The target is a START-like domain-containing protein from Bacteroidales.

Target sequence: MTKEKISHEYNLRTTISLTHMWQYFHTEDGLGTWFADKVISKNGIYEFFWGNTSQKAKILHKTQQFSVRFHWIDDEEETTYFQFKLERDDITNVVTLTITDFSYPDEREDTIQLWNTQLEKLRRTIGL

Starting minibinder sequence: MAELDPEQYEIVREIAERHNVSFDALLAYVRKRRYPPEDGPESEEERERRRENLYIFVMFSVRRFPRLDEQ

Folding the sequences together gives this model.
């Protein structure tokens, strides 16, 4: 069985600029407000702490189009990643977050629910 | 070495069972990634956060293990 790419969109009804919003997705301090308790990065390696446990990911790329992609270092499948991408709709001014991840097909719903849980923390952090 | 308490052990067991992965493999991985906790009293809110944190960590970890249902 092969892991498949999953993309899920979240509408962030916010007046925060894309540049400001972006800080929550690529900086140690920003990610440490919602995704993990603490984040340390050095030389492209991010260590995410949940309490007294941690997991490391390497950054694959980060772009001026508000996209950042990570690979969990301990994932045996080398082609997997997770990605945050922010866009603003020119008409509605709504900021959309797209989260891309990889999971086995029969674990798709659990994966989406995990990200939904994390995103609820983000919403509380930024007051949405 | 950081030990898992009964609640933490059960979190790992339940996730391994639900995702049909080796409990022993997942448990070993979790233990390998733990650091000594800070000393001091723990409030009930801190205890609940510790459970939630372990759950999140294990959920992000379990999908890197092969499934057992290929028999």
């Amino acid at each position: 069985m092969t892991k498949e790419k999953i993309s899920h969109e979240y509408n962030l009804r916010t007046t925060i600029s894309l540049t400001h919003m972006w800080q929550y997705f690529h900086t140690e301090d920003g990610l440490g407000t919602w995704f993990a308790d603490k984040v340390i990065s050095k030389n492209g390696i991010y260590e995410f702490f949940w309490g007294n446990t941690s997991q490391k990911a390497k950054i694959l790329h980060k772009t001026q189009q508000f996209s950042v992609r990570f690979h969990w270092i301990d994932d045996e499948e080398e082609t997997t990643y997770f990605q945050f991408k922010l866009e603003r709709d020119d008409i509605t001014n709504v900021v959309t977050l797209t989260i891309t991840d990889f999971s086995y097909p029969d674990e798709r719903e659990d994966t989406i629910q995990l990200w939904n849980t994390q995103l609820e923390k983000l919403r509380r952090t930024i007051g949405l | 070495m950081a030990e898992l308490d009964p609640e933490q052990y059960e979190i790992v067991r339940e996730i391994a069972e639900r995702h049909n992965v080796s409990f022993d493999a997942l448990l070993a991985y979790v233990r390998k990634r733990r650091y000594p906790p800070e000393d001091g009293p723990e409030s009930e809110e801190e205890r609940e956060r510790r459970r939630e944190n372990l759950y999140i960590f294990v959920m992000f970890s379990v999908r890197r293990f092969p499934r057992l249902d290929e028999q």

All structures and changes in binding described here are computed predictions, with nothing measured in the lab.

Trial 1 makes Y29F+R34A, and predicted binding is essentially unchanged. In the binder's second helix, Phe29 still rests against target Asp74 but lacks the hydroxyl that hydrogen-bonded to it. In the following loop, Ala34 gives up most of the arginine's contact with target Thr53. Neither interaction seems essential, and the starting design remains the current lead.

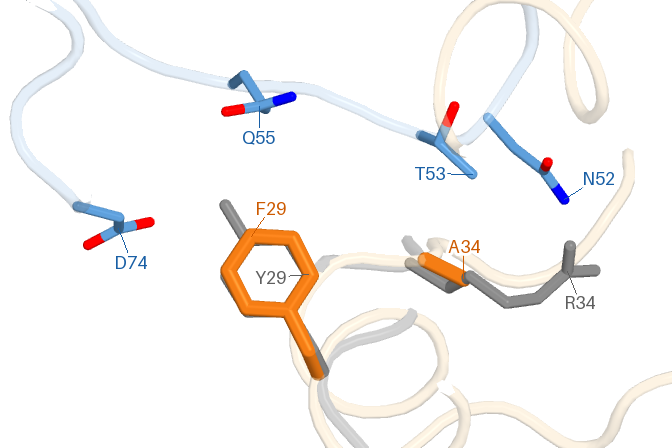
Y29F+R34A near target Asn52, Thr53, Gln55 and Asp74, with old side chains in gray, new ones in orange and target residues in blue. Here and below, any dashes link polar atoms that lie close in one sampled model; only those that persist from model to model count as bonds in the text.

Trial 2 tests R34M+F57K, and modelling suggests poorer binding. Binder Met34 keeps the contact with target Thr53. In the third helix, Lys57 lies where the phenylalanine did, against target Trp50, Thr53, Ser54 and Gln55, and adds hydrogen bonds to the last two. These may not repay the cost of tucking a charge where a ring fitted, though the two mutations are not separated.

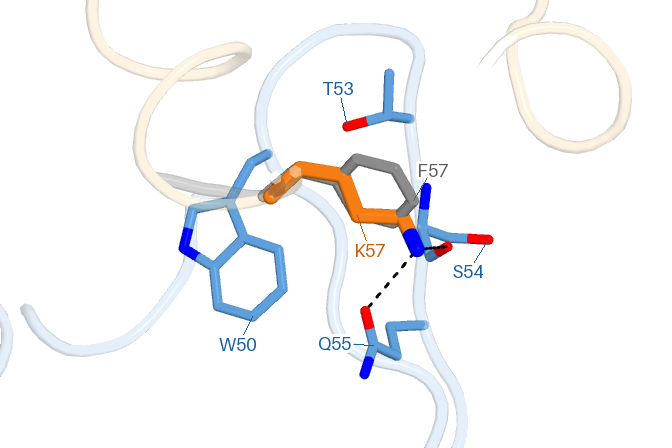
F57K beside target Trp50, Thr53, Ser54 and Gln55.

In trial 3, R63M+F65Y has an unfavorable predicted effect. Arg63, in the binder's third helix, forms a salt bridge with target Asp101 and a hydrogen bond to the Phe102 backbone. Methionine can make neither and settles against target Thr111 and Leu114. Binder position 65 only grazes target Tyr104 with either ring, so the lost polar contacts are the likelier cause.

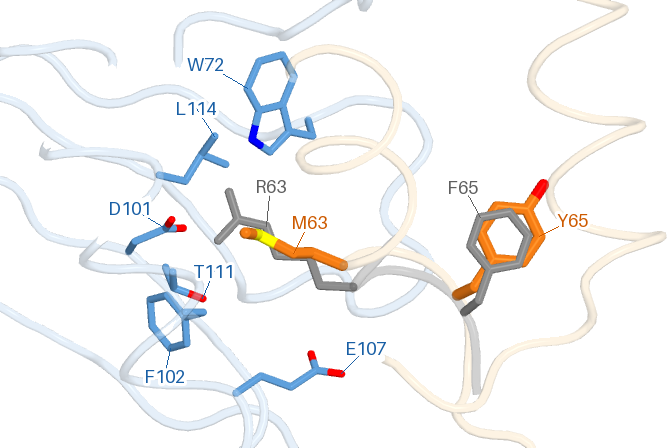
R63M+F65Y with target Asp101, Phe102, Thr111 and Leu114.

Trial 4, Y35F+F57T+R67M, is predicted to fall far behind the current lead. The mutations remove the hydroxyl of binder Tyr35, which hydrogen-bonded to target Glu47 and Ser54, the ring of Phe57, and the charge that paired Arg67 with target Asp106. The variant cannot be placed reliably on the target, so its contacts are unknown and no single loss can be blamed.

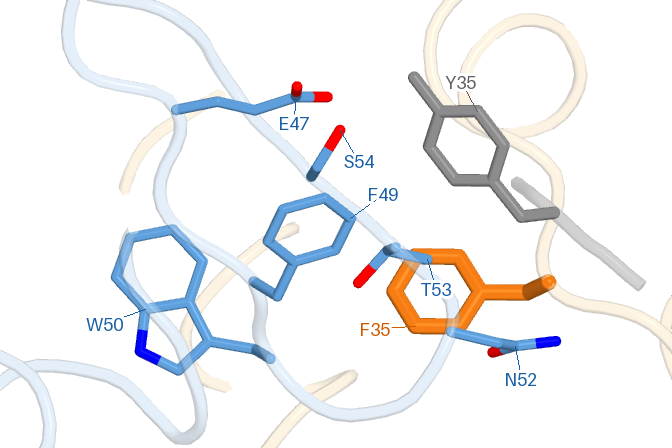
Y35F, with the variant laid onto the earlier design's pose, near target Glu47, Phe49, Asn52 and Ser54.

Trial 5 introduces E70L, and the complex is expected to be more stable. Glu70, in the binder's tail, only brushes target Met1, whereas leucine packs against target Tyr104. A nonpolar side chain plausibly suits that aromatic surface better than a carboxylate, which prefers water. Binder Met59 also gains contact with target Asp110. This variant becomes the current lead.

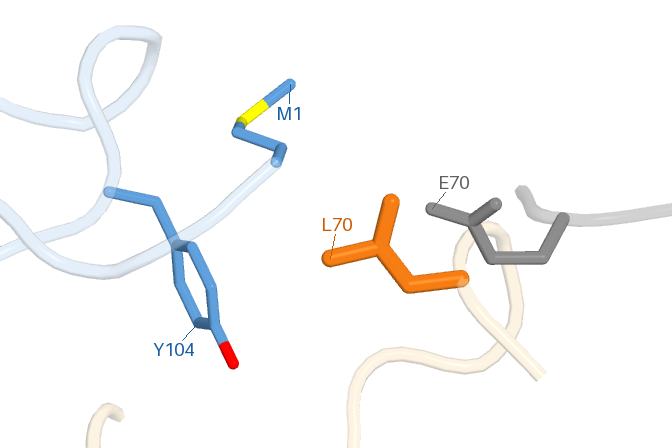
E70L beside target Met1 and Tyr104.

In trial 6, the S61A variant's predicted affinity is about the same. Ser61, in the binder's third helix, hydrogen-bonds to target Gln55, which alanine hardly reaches. Elsewhere, binder Arg63 gains a hydrogen bond to target Thr111, while Met59 and Arg64 each lose a packing contact. The serine's bond appears dispensable, but the mutation is not kept.

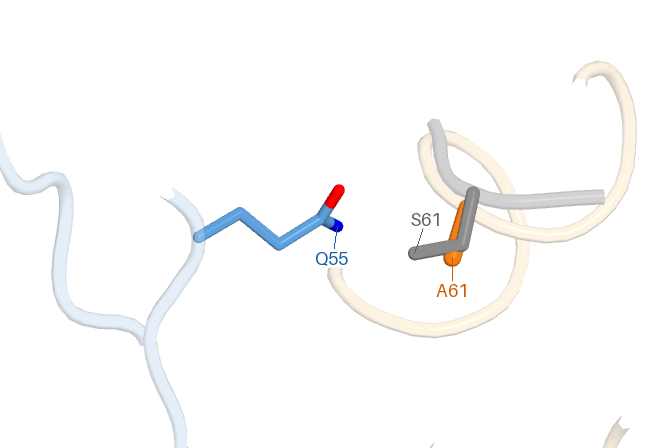
S61A next to target Gln55.

Trial 7 makes Y35H+P36L, and predicted binding improves. In the current lead, binder Tyr35 engages only target Asn52. His35 keeps that contact, adds another backbone hydrogen bond there, packs on target Phe49 and Thr53, and hydrogen-bonds to Ser54. Leu36 makes no lasting contact, but removing a proline may let the loop settle differently, so the credit cannot be divided. Both mutations are carried forward.

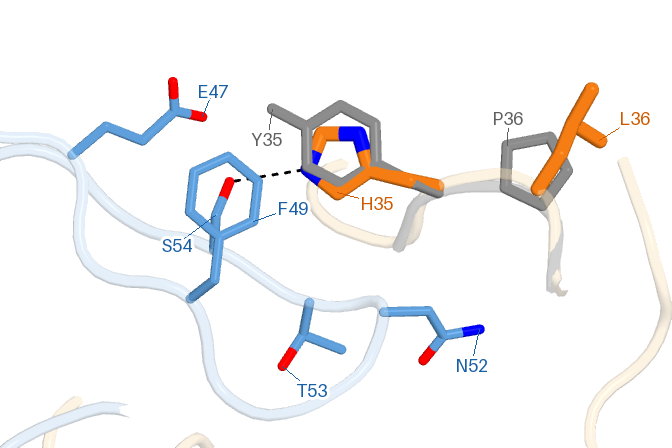
Y35H+P36L near target Phe49, Asn52, Thr53 and Ser54.

Trial 8 tests R63Q, and modelling suggests little change in binding. Binder Gln63 gives up the bonds to target Asp101 and Phe102 but keeps those to Lys3 and Thr111. It also hydrogen-bonds to target Ser103 and the Tyr104 backbone and lies against Glu107. Unlike methionine, glutamine can trade one polar network for another, which may explain the tolerance. The current lead keeps Arg63.

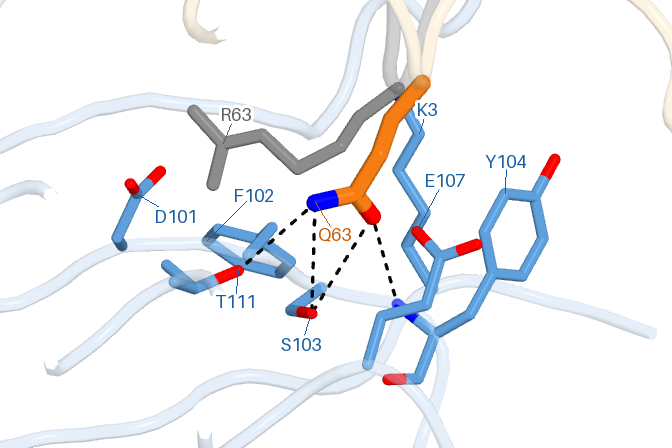
R63Q among target Lys3, Asp101, Phe102, Ser103, Tyr104, Glu107 and Thr111.

In trial 9, A28D+R34A+S61A has an unfavorable predicted effect. Binder position 28 stays clear of the target, position 34 remains marginal, and Ala61 again drops the bond to target Gln55. Binder Arg33 loses its backbone pairing with target Ser54, and His35 slips off Phe49 and Thr53. Both alanines were tolerated in earlier backgrounds, so Asp28 may disturb the second helix, though the combination could also be responsible.

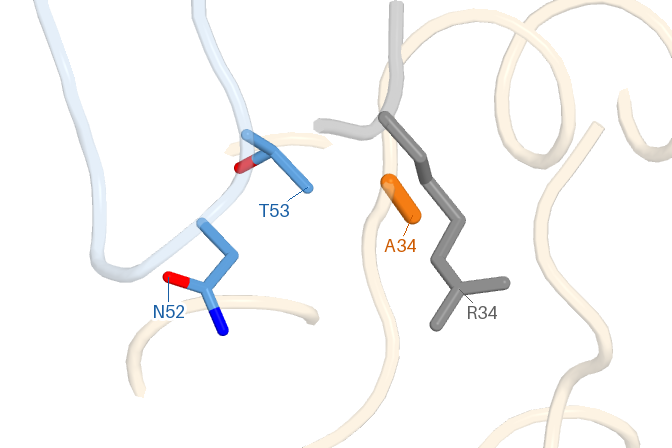
R34A near target Asn52 and Thr53.

Trial 10, H35K+F57A, is a large predicted step back from the current lead. Of the histidine's network, binder Lys35 retains only packing on target Asn52. Ala57 touches target Trp50 but is too short to cover Thr53, Ser54 and Gln55. Binder Arg33 also loses its backbone pairing with target Ser54. Removing two rings from the same patch probably leaves it poorly supported.

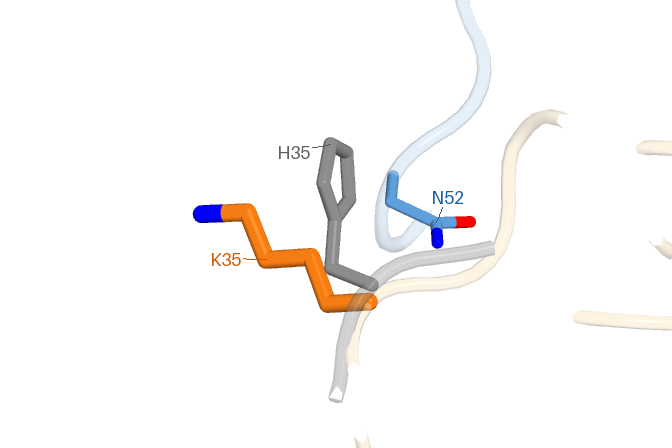
H35K beside target Asn52, with the old binder laid onto the new pose.

Trial 11 introduces I56Y+R64Y+L70R, and the complex is expected to be much less stable. Binder Tyr56 extends beyond the isoleucine's partners, target Trp50 and Gln118, to Leu114, Thr117 and Lys121. Tyr64 loses the hydrogen bond to target Gln55 and removes a positive charge near Asp74 and Asp75. Arg70 abandons target Met1 and Tyr104, undoing the leucine's packing. Any of these may contribute, and the wider reach of the tyrosines does not rescue the design.

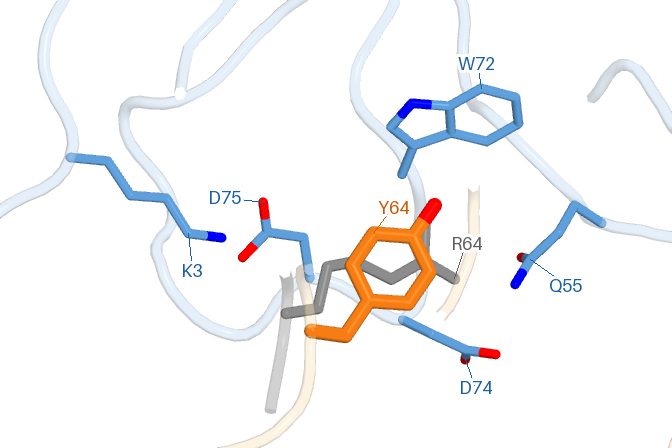
R64Y among target Gln55, Trp72, Asp74 and Asp75.

In trial 12, the R18Y+R33N+F57T variant's predicted affinity drops sharply. Binder Arg18, in the first helix, and Arg33, at the end of the second, had formed salt bridges with target Asp110 and Asp74, respectively. Both charges go, along with the Phe57 ring. No trustworthy bound structure emerges, as in the earlier variant containing F57T, but neither trial isolates that mutation.

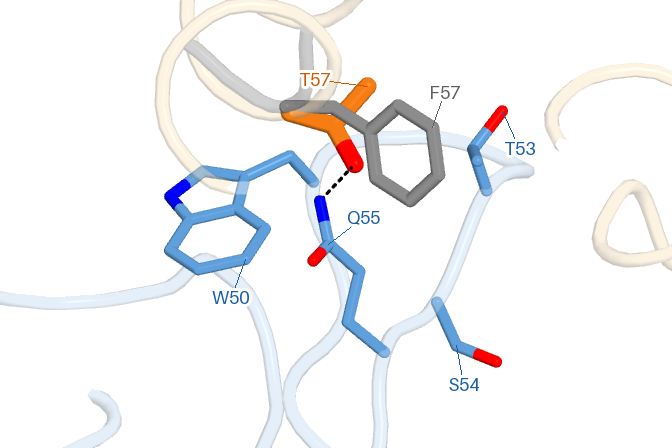
F57T near target Trp50, Thr53, Ser54 and Gln55.

Trial 13 makes Y29W, and predicted binding is greatly reduced. Binder Tyr29 hydrogen-bonds to target Gln55 and Asp74 in the current lead, while tryptophan finds no stable contact. Backbone bonds from binder Arg33 to target Ser54 and from binder His35 to target Asn52 also disappear. Since phenylalanine was tolerated here, the bulk of the indole is a likelier problem than the missing hydroxyl.

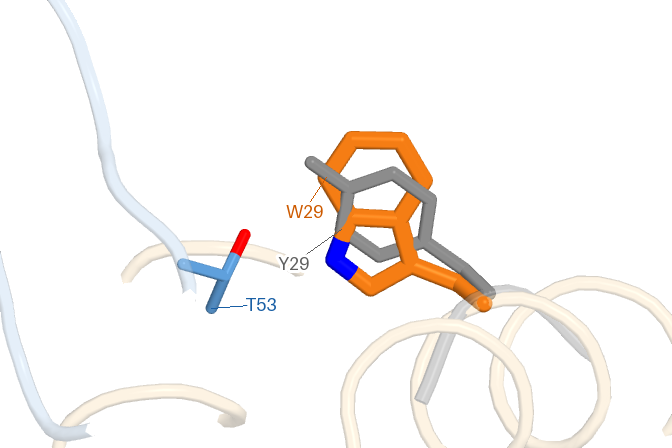
Y29W with target Thr53, the old binder laid onto the new pose.

Trial 14 tests M1G+P37L+N53S, and modelling suggests better binding. Binder position 1 has no regular contact before or after. In the loop, Leu37 packs on target Asn52, which proline only skimmed, and Arg34 regains target Thr53. In the third helix, the smaller Ser53 keeps the hydrogen bond to target Asp37 and the packing on Trp50, but leaves Gly51. A closer-fitting loop may explain the gain, though no mutation is tested alone. All three join the current lead.

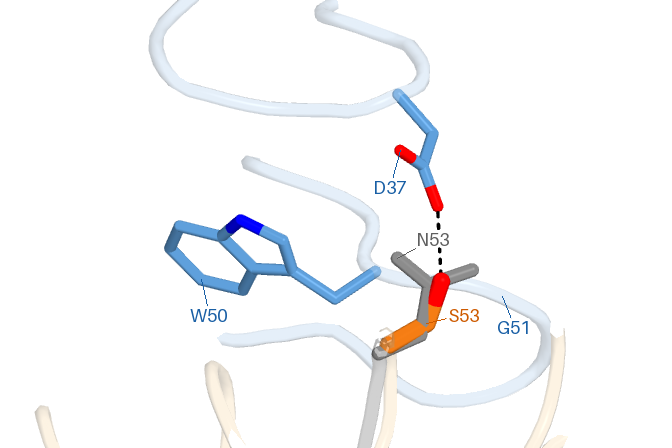
N53S beside target Asp37, Trp50 and Gly51.

In trial 15, M59W+F60L has a strongly unfavorable predicted effect. Phe60, in the binder's third helix, fills a largely aromatic pocket formed by target Phe35, Trp50, Trp72, Leu114, Trp115 and Gln118. Leucine reaches only Trp50, and the larger binder Trp59 merely keeps the methionine's contact with target Leu114. An underfilled pocket is the natural explanation, although the tryptophan may add to the cost.

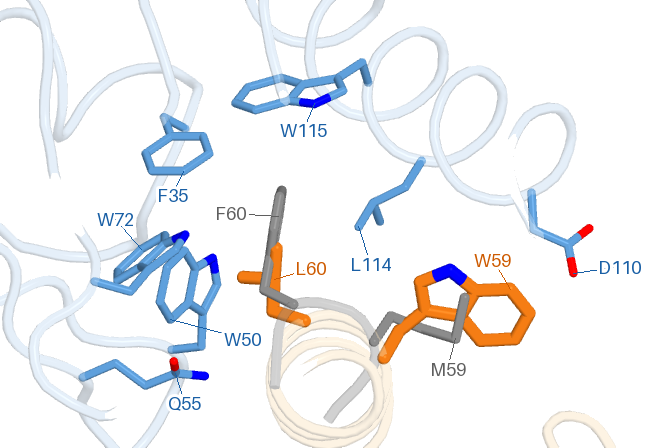
M59W+F60L with target Phe35, Trp50, Trp72, Leu114 and Trp115.

Trial 16, Y29H+R63Q, is predicted to fall behind the current lead. Binder His29 hydrogen-bonds to target Gln55 but leaves Asp74, and binder Arg33 switches from target Glu47 to Asp74. Gln63 again loses target Asp101 and Phe102, this time without the compensating bonds to Ser103 and Tyr104. R63Q alone was neutral earlier, which casts suspicion on His29, but the glutamine's thinner network may matter too.

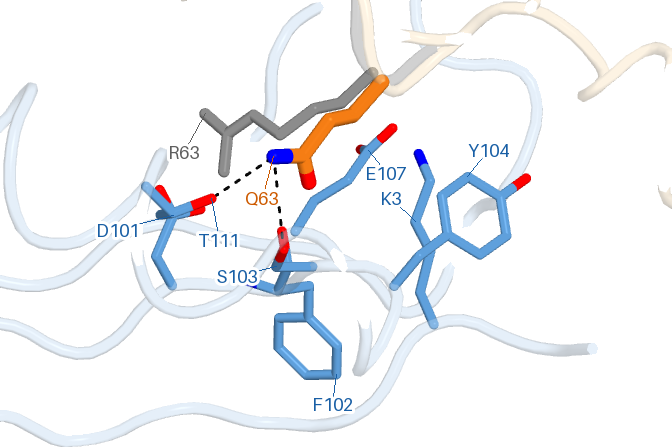
R63Q among target Lys3, Asp101, Phe102, Ser103 and Thr111.

Trial 17 introduces Y29W+R64Y, and the complex is expected to be much less stable. Binder Trp29 touches target Asp74 without hydrogen-bonding to it, and binder Arg33 again swaps target Glu47 for Asp74. Tyr64 exchanges a hydrogen bond to target Gln55 for one to Trp72 and leaves no positive charge at this position beside Asp75. Y29W was already very costly alone, so the share of R64Y is uncertain.

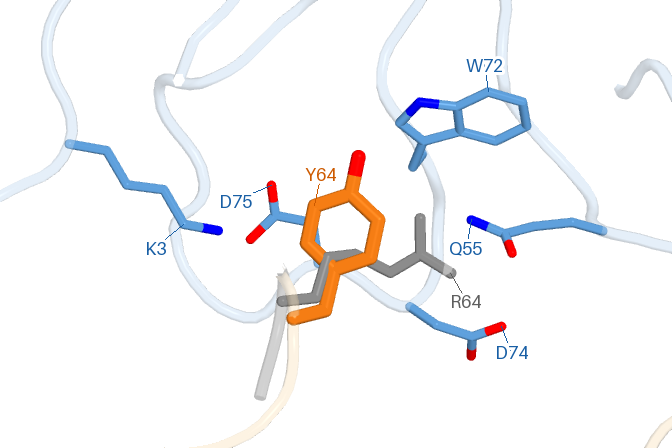
R64Y near target Gln55, Trp72, Asp74 and Asp75.

The best design overall comes from trial 14. It carries M1G+Y35H+P36L+P37L+N53S+E70L and is predicted to bind far better than the starting design, with a confidently modelled interface.

Final sequence: GAELDPEQYEIVREIAERHNVSFDALLAYVRKRRHLLEDGPESEEERERRRESLYIFVMFSVRRFPRLDLQ

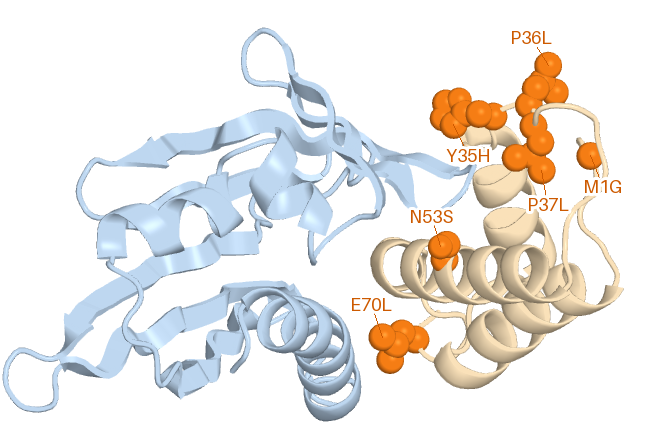
The whole final complex, with the target in pale blue, the binder in pale orange and side chains that differ from the start as orange spheres.

For this target, the predictions favor an aromatic core on the binder's third helix, with Phe60 in the pocket lined by target Trp50, Trp72 and Trp115, and Phe57 across target Trp50 and residues 53 to 55. Every variant replacing either ring fares worse, though always alongside other mutations. Binder Ile56 and Met59 flank this core, and variants enlarging them do poorly.

Around the core, the predictions favor a binder loop that follows target Asn52 to Ser54, with backbone hydrogen bonds from Arg33 and His35 and packing from Leu37. Binder position 29 suits tyrosine or phenylalanine beside target Asp74. Position 63 appears to need a hydrogen-bonding side chain, with arginine the safer choice, and position 70 benefits from leucine against target Tyr104. Binder Arg64 and Arg67 sit by acidic target residues and are sensible to retain, Ser53 keeps a bond to target Asp37, and the side chains at binder positions 34 and 61 seem more forgiving.

The predictions argue against tryptophan at binder position 29, small or charged replacements for the core rings, and changes that loosen the loop's backbone bonds to the target.